# Minibinder mutants against the endoribonuclease YbeY

Target, YbeY from Acidothermus cellulolyticus: MTVEIANESGVDVDELRLLDLARYVLDRMRIHPLAELSILLVDEGEMAVLHERWMDEPGPTDVLSFPMDELRPGRLDVEIDPDAEPAVLGDVVLCPAVAKQQARHAGHSTQDELELLTVHGILHLLGYDHAEEDAEREMFALQSELLTAWRADRRIAGRPGRKR

Starting binder, 63 residues: SEIERELRAFLRRFERQFRRRARRFLRKNSDPEAFALFVYLFGLRFRRSLKRLLRRLEERFSR

Here is the predicted structure of the unmutated complex.
């Protein structure tokens, strides 16, 4: 299994749906099928520790990305060489408690917010950033396109509502 | 026992994964604090995976 998820947050989350989304994003971005990605769900306390250690900022945040391999947009197709070692993208760390607060303000479910943050975190591991307005616009446009397409595909392929 | 066999296989798999990823991390980053963060994150995955395995084993062989 190339995409793994661990929920240490104490909040019930549709983990299988997040895994499916992550695999969809990696496939659409033409990432090697054996590339490795980890998704971690943590509580506010653990996120605050990570946020301070990684960004030197206090308090929890909604998502952090910890890249392992250095990747760049536009060079991702080179990762499909079958003789090359598959990439290790790194970790996307989510805090469902923070996402829940943000989802209430945005008027959608906690799960919807976690899905948005998952795509956002993966794009960061792939080398996208939003340091400048043009890069930000490109990244958010791609994020929206991927999420919208995935949700549309799953609505068409499956029954309305949650599949059980 | 079958339970003991499954636990050993689980531990061997995680040990191999840790060694591989740690070597890869250390090739690119020698900062001890960054490595400690890497180990911390790996530990969170390990704990959750172990809890899931133990629950599956309990359900299969106990109830």
């Amino acid at each position: 299994m190339t995409v793994e998820i661990a929920n240490e947050s104490g909040v019930d989350v549709d983990e299988l749906r997040l895994l499916d989304l992550a695999r969809y994003v990696l496939d659409r971005m033409r990432i090697h099928p054996l590339a490795e990605l980890s998704i971690l769900l943590v509580d506010e306390g653990e996120m605050a520790v990570l946020h301070e250690r990684w960004m030197d900022e206090p308090g929890p945040t909604d998502v952090l990305s910890f890249p392992m391999d250095e990747l760049r947009p536009g060079r991702l197709d080179v990762e499909i060489d079958p003789d090359a070692e598959p990439a290790v993208l790194g970790d996307v760390v989510l805090c469902p408690a923070v996402a829940k607060q943000q989802a209430r303000h945005a008027g959608h479910s906690t799960q919807d917010e976690l899905e948005l943050l998952t795509v956002h975190g993966i794009l960061h591991l792939l080398g996208y950033d939003h340091a400048e307005e043009d890069a930000e616009r490109e990244m958010f446009a791609l994020q929206s396109e991927l999420l919208t397409a995935w949700r549309a595909d799953r609505r068409i392929a499956g029954r309305p509502g949650r599949k059980r | 026992s079958e339970i003991e066999r499954e636990l050993r296989a689980f531990l061997r798999r995680f040990e191999r994964q840790f060694r591989r990823r740690a070597r890869r991390f250390l090739r690119k980053n020698s900062d001890p604090e960054a490595f400690a963060l890497f180990v911390y994150l790996f530990g969170l995955r390990f704990r959750r995976s172990l809890k899931r395995l133990l629950r599956r084993l309990e359900e299969r062989f106990s109830r």

The site on the target combined an exposed sheet surface (A6, L40, F66), a neighbouring helix (E46, L50, R53, W54) and acidic loops (E8, E36, D69, E85). The binder's first helix faced mainly the loops around E36 and D69, while its second lay across the sheet and helix.

Nothing was measured: all structures and effects on binding were predicted by a model. Each mutant was built on, and compared with, the best design up to that point, called the template.

## 1. Q17E/R48L

Binder Q17, in helix 1, hydrogen-bonded to target E4. R48, in helix 2, lay against target A6 and E8, bonded to the N7 backbone and paired with E15. With Q17E/R48L, predicted binding rose, and the mutant became the template.

L48 kept only the packing on target A6 and E8, and binder L44 gained contact with target L40. Since E17 sat near the like charge of target E36, a better nonpolar fit around L48 was the likelier cause, though neither mutation was tried alone.

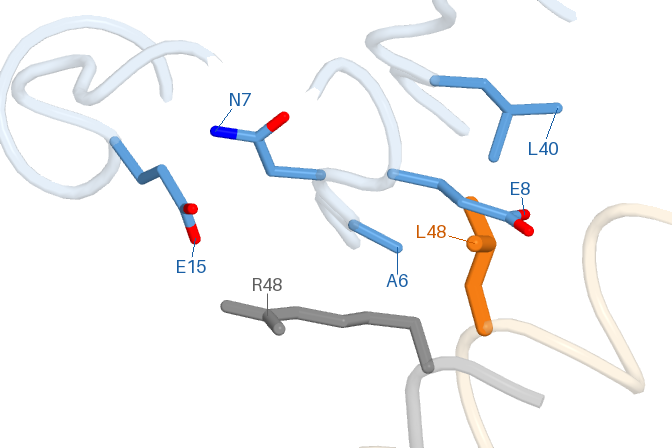
R48L beside target A6, N7, E8, E15 and L40, with the old side chain gray, the new one orange and target residues blue. Here and below, any dashes link polar atoms that lie close in one sampled model; the text follows the consensus of the predictions, so the two can differ.

## 2. R21D/R24H/L44Q/R52F

Binder R21 formed a salt bridge with target E36, and R24 with target D69 and E85. L44 rested on target L40 and E46, while R52 held the target's I5 backbone and E15. Modelled binding deteriorated sharply.

No reliable complex emerged. Removing three arginines from an acidic interface, adding an acid and making a packing residue polar could all have contributed.

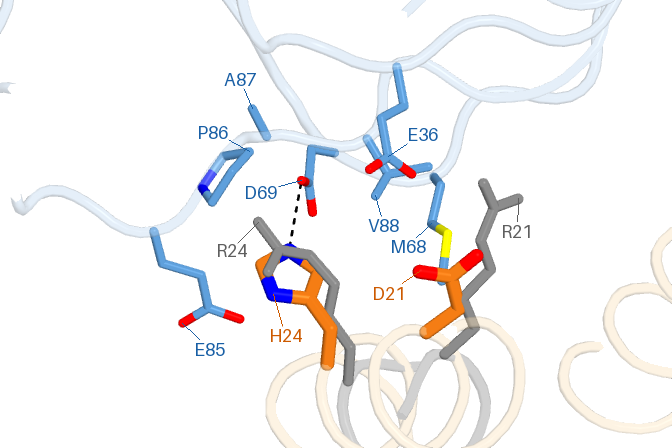
R24H and R21D with target E36, M68, D69, E85 and V88.

## 3. R21K

Binder R21 was still paired with target E36. The R21K mutant was predicted to bind more strongly than the template, and replaced it.

K21 preserved the salt bridge and also leaned on target V88. Lysine probably supplied the same charge with a better fit for its aliphatic stem.

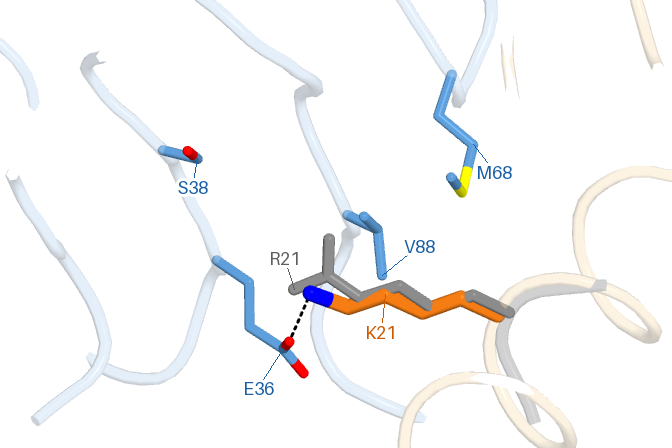
R21K with target E36, S38, M68 and V88.

## 4. L37F/L44V/R45W/R52L

Along binder helix 2, L37 packed against target W54 and F66, L44 against L40 and E46, and R45 against L40 while pairing with E4. R52 only grazed the target. The mutant complex was expected to form far less readily.

The model could not place this binder with confidence. Two bulky rings and a shorter valine may have spoiled the fit, but the four effects could not be separated.

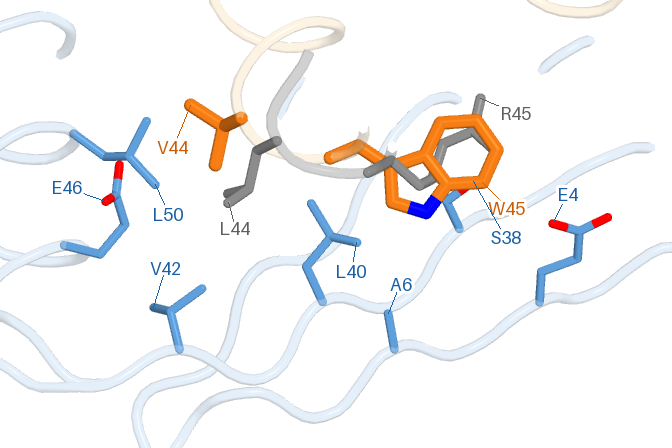
R45W and L44V with target E4, S38, L40, V42 and E46.

## 5. L44F/R55L

Binder L44 touched target L40 and E46, and R55 formed a salt bridge with target E8. Together, the mutations reduced predicted binding.

F44 lay on target V42 and E46, leaving L40, and L55 made no lasting contact. The shifted packing or the lost charge pair presumably outweighed a few contacts gained elsewhere.

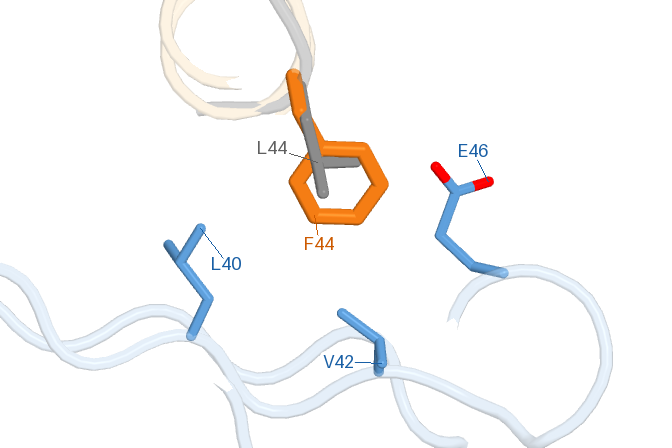
L44F with target L40, V42 and E46.

## 6. L41Y

Binder L41 sat against target L50 and F66, in the middle of the interface. Given L41Y, computed binding dropped steeply.

No dependable binding mode was found. As a lone mutation, it suggested that this hydrophobic spot could not accommodate a large ring with a hydroxyl.

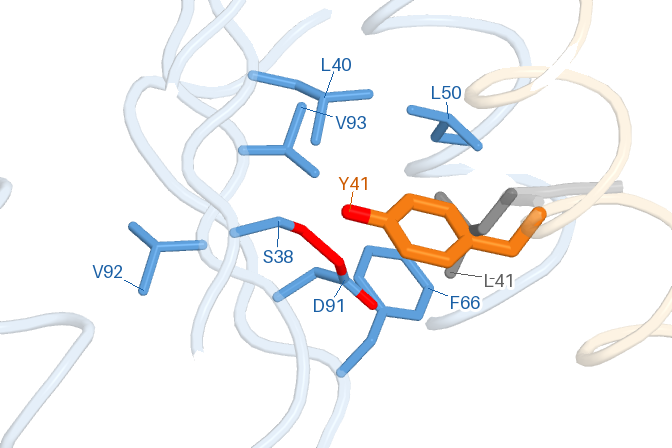
L41Y with target L40, L50, F66, D91 and V93.

## 7. R52V

Binder R52 brushed target I5, A6 and N7. Predicted binding held steady with valine, and the template was kept.

V52 had no persistent partner, while binder R45 gained a hydrogen bond to target S38. The arginine had apparently contributed little.

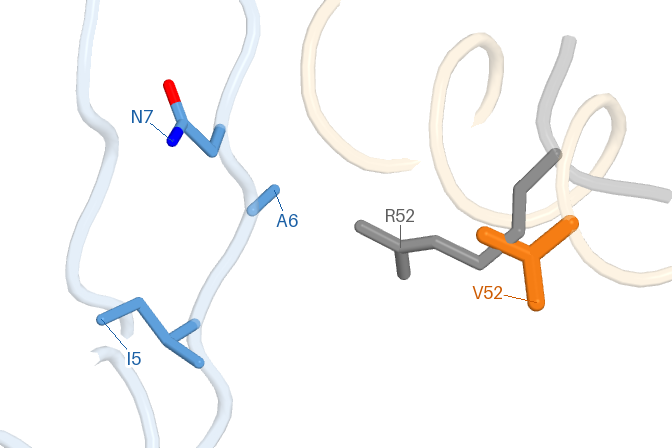
R52V with target I5, A6 and N7.

## 8. R47K

Binder R47, in helix 2, formed a salt bridge with target E46. The mutant appeared in the model to bind about as strongly as the template, which stayed.

K47 hardly reached target E46, and binder L41 picked up target D91. The salt bridge seemed dispensable, at least with a positive charge still nearby.

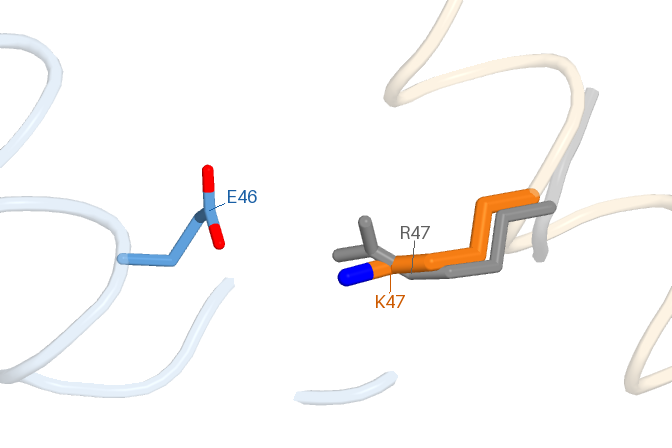
R47K with target E46.

## 9. R24I/R52E

Binder R24 paired with target D69 and E85, bonded to the P86 backbone and rested on V88. R52 skimmed target I5 to N7. This complex was predicted to form less readily.

I24 made only glancing contact with target V88, and E52 had no stable partner. Because position 52 had tolerated valine, losing the R24 network was the likelier cause, although an acid near target E8 and E15 may also have hurt.

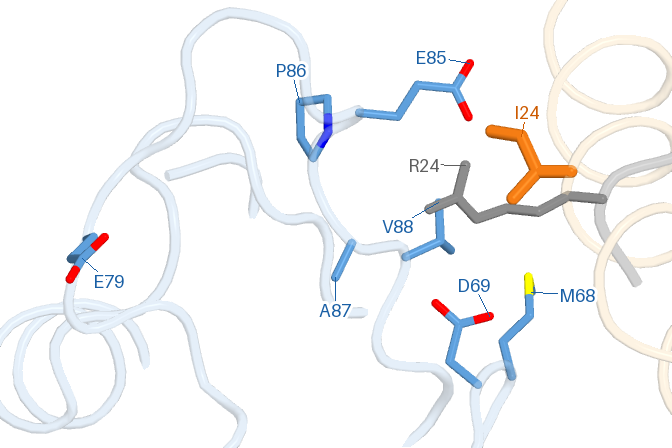
R24I with target M68, D69, E85, P86 and V88.

## 10. K28Y

Binder K28, in helix 1, paired with target D69. The mutation did essentially nothing to predicted binding and was not retained.

Y28 made no consistent contact, while binder R24 gained packing on target M68. R24 also served target D69, perhaps making K28 redundant.

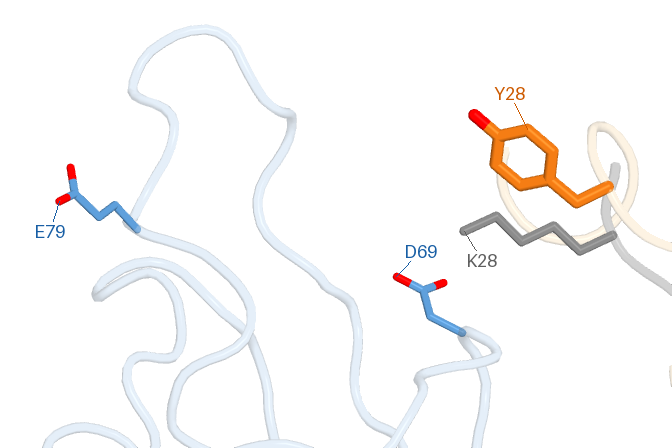
K28Y with target D69 and E79.

## 11. R20K

Binder R20, in helix 1, formed a salt bridge with target E36. With lysine there, modelled binding fell.

K20 kept the bridge and binder L37 gained contact with target R53, so the contacts did not explain the decline. The same substitution had helped at position 21, so the two basic residues were evidently not interchangeable.

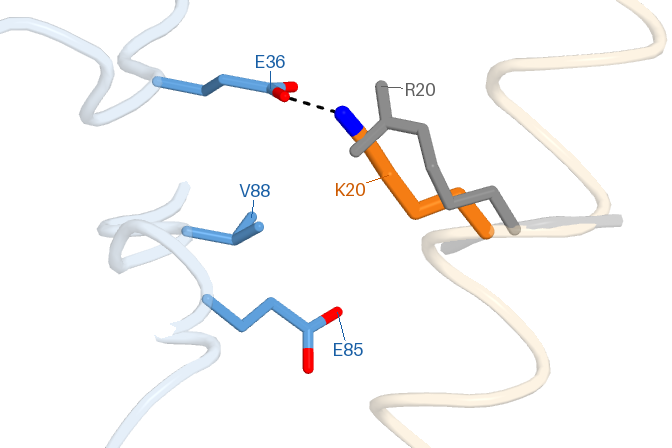
R20K with target E36, E85 and V88.

## 12. L41K/R47Q/K51A/R55K

Binder L41 packed against target L50 and F66, R47 paired with target E46, and K51 and R55 both paired with target E8. Predicted binding deteriorated greatly.

The model gave no trustworthy arrangement. Burying a charge at position 41, already sensitive to tyrosine, was a plausible cause, but the altered salt-bridge partners could have added to it.

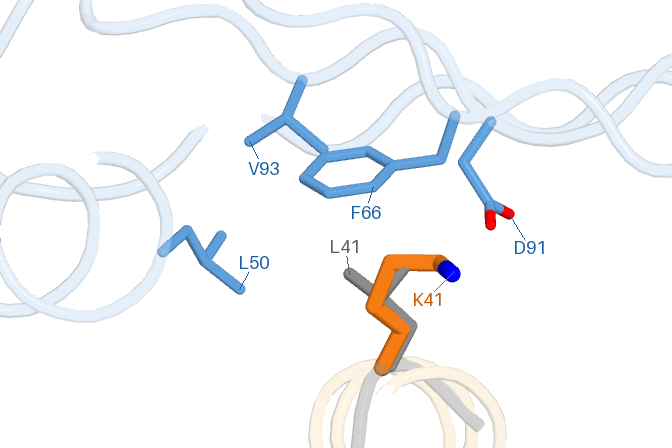
L41K with target L50, F66, D91 and V93.

## 13. A34R/L37M

Early in binder helix 2, A34 had no regular target contact and L37 lay on target W54 and F66. The mutant was predicted to bind much more strongly, and became the template.

R34 hydrogen-bonded to the backbone of target P67 and M68 and paired with E70, while M37 kept both aromatic partners. Binder R27 gained a bridge to target E85, and Y40 traded its bond to target E46 for packing on W54; a few other contacts also shifted. The new arginine anchor offered the clearest explanation, though flexible methionine may have shared the credit.

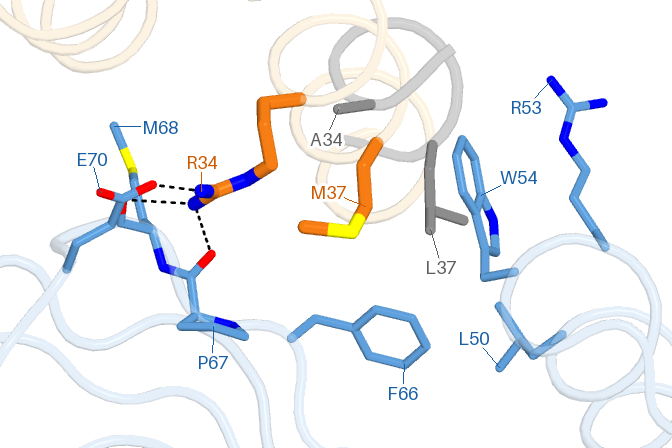
A34R and L37M with target W54, F66, P67, M68 and E70.

## 14. R52M

In this template, binder R52 paired with target E15. The R52M complex was expected to form about as readily, so the template stood.

M52 rested on target A6 instead. Either the two contacts were of similar value or neither mattered much.

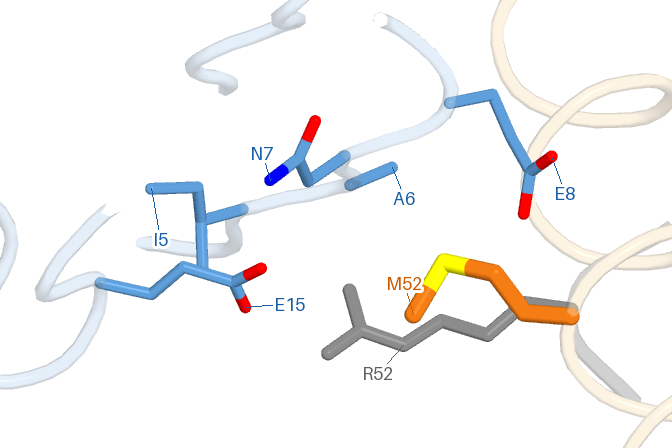
R52M with target A6, E8 and E15.

## 15. R52K

The same binder arginine, paired with target E15, was changed to lysine. The computed effect on binding was negligible, and the template was unchanged.

K52 kept the bridge and added a hydrogen bond to the target's I5 backbone. As with valine and methionine, the result pointed to a permissive position at the interface edge.

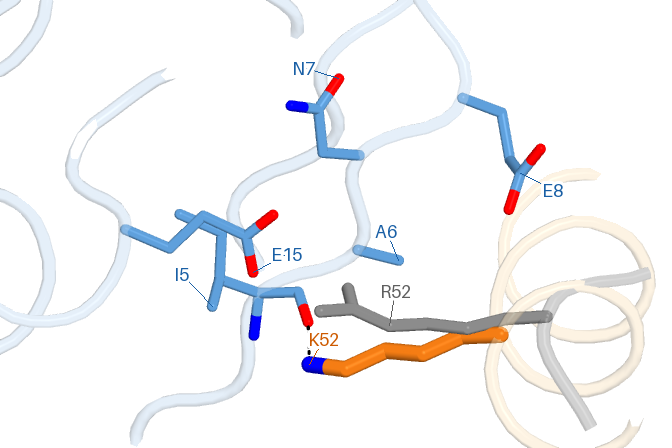
R52K with target I5, A6 and E15.

## 16. R24S/L44F

Binder R24 engaged target D69, E85, P86 and V88, and L44 touched target L40, E46 and L50. Predicted binding dropped severely.

S24 scarcely met target V88, F44 again lay on V42 and E46, and binder R55 lost its bridge to target E8 while K51 regained one. Both positions had featured in earlier losses, never alone. Serine probably lacked the reach and charge for the acidic loops, and phenylalanine may have compounded this.

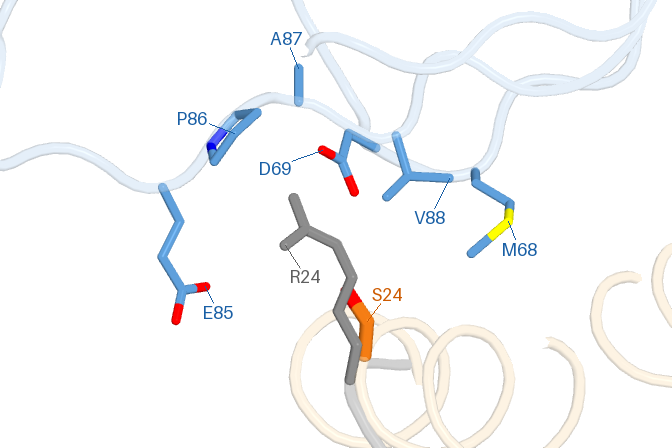
R24S with target M68, D69, E85, P86 and V88.

## 17. F25L/Y40E/S49L/R52K

Binder F25 lay on target M68, and Y40 on target L50, R53 and W54. S49 grazed target A6, and R52 paired with target E15. Modelled binding improved, making this mutant the template.

E40 kept the tyrosine's packing partners while adding a salt bridge to target R53 and a hydrogen bond to W54. L49 packed against target A6, L25 stayed on M68, and K52 bonded to the I5 backbone. Since R52K alone had been neutral, the gain probably came from the others, most plausibly E40 and L49.

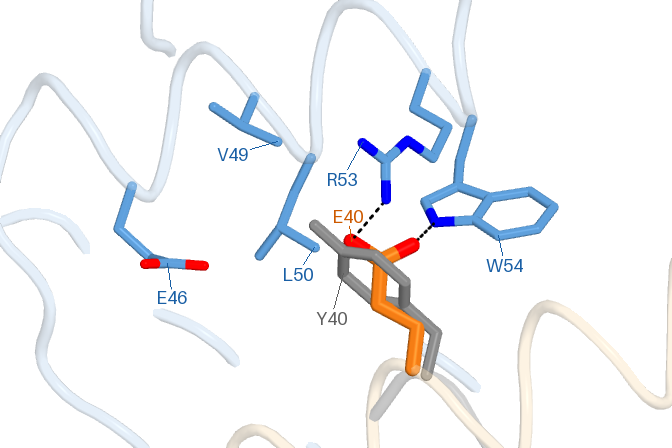
Y40E with target E46, L50, R53 and W54.

## 18. E33R/E59A

In binder helix 2, E33 lightly touched target W54, and E59 had no lasting contact. The mutant was predicted to bind about as strongly as the template and was not adopted.

R33 settled against target W54, while A59 remained uninvolved. Both positions seemed too peripheral to matter much.

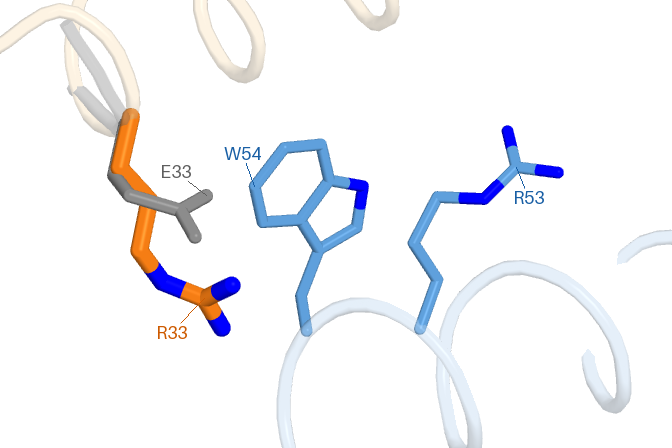
E33R with target R53 and W54.

## The best design

Mutant 17 was the best overall, carrying Q17E, R21K, F25L, A34R, L37M, Y40E, R48L, S49L and R52K. Its interface was modelled with confidence, and its predicted binding far exceeded that of the starting binder.

Final sequence: SEIERELRAFLRRFEREFRRKARRLLRKNSDPERFAMFVELFGLRFRLLLKKLLRRLEERFSR

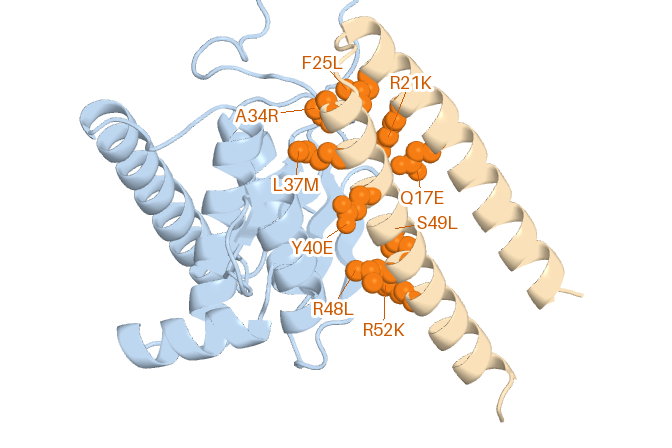
The whole final complex, with the target pale blue, the binder pale orange and side chains that differ from the start as orange spheres.

## What the target wants

The predictions favored a nonpolar stripe along binder helix 2: methionine at 37 against target W54 and F66, leucine at 41 against F66, and leucines at 44, 48 and 49 over the sheet around L40 and A6. Tyrosine at 41 was strongly disfavored. Lysine at 41 and phenylalanine, valine or glutamine at 44 appeared only in combinations with weaker predicted binding.

Around that stripe, the predictions favored matched charges: binder R20 and K21 for target E36, R24 for D69 and E85, R34 for the P67 to E70 stretch, and E40 for R53 and W54. Support for R34 and E40, as for M37, L48 and L49, came from combined mutations. Lysine at 20 was disfavored, as was every mutant that replaced R24. Binder positions 28, 33, 47, 52 and 59 tolerated the changes tried outside the losing combinations, and extra contacts there brought no clear predicted benefit.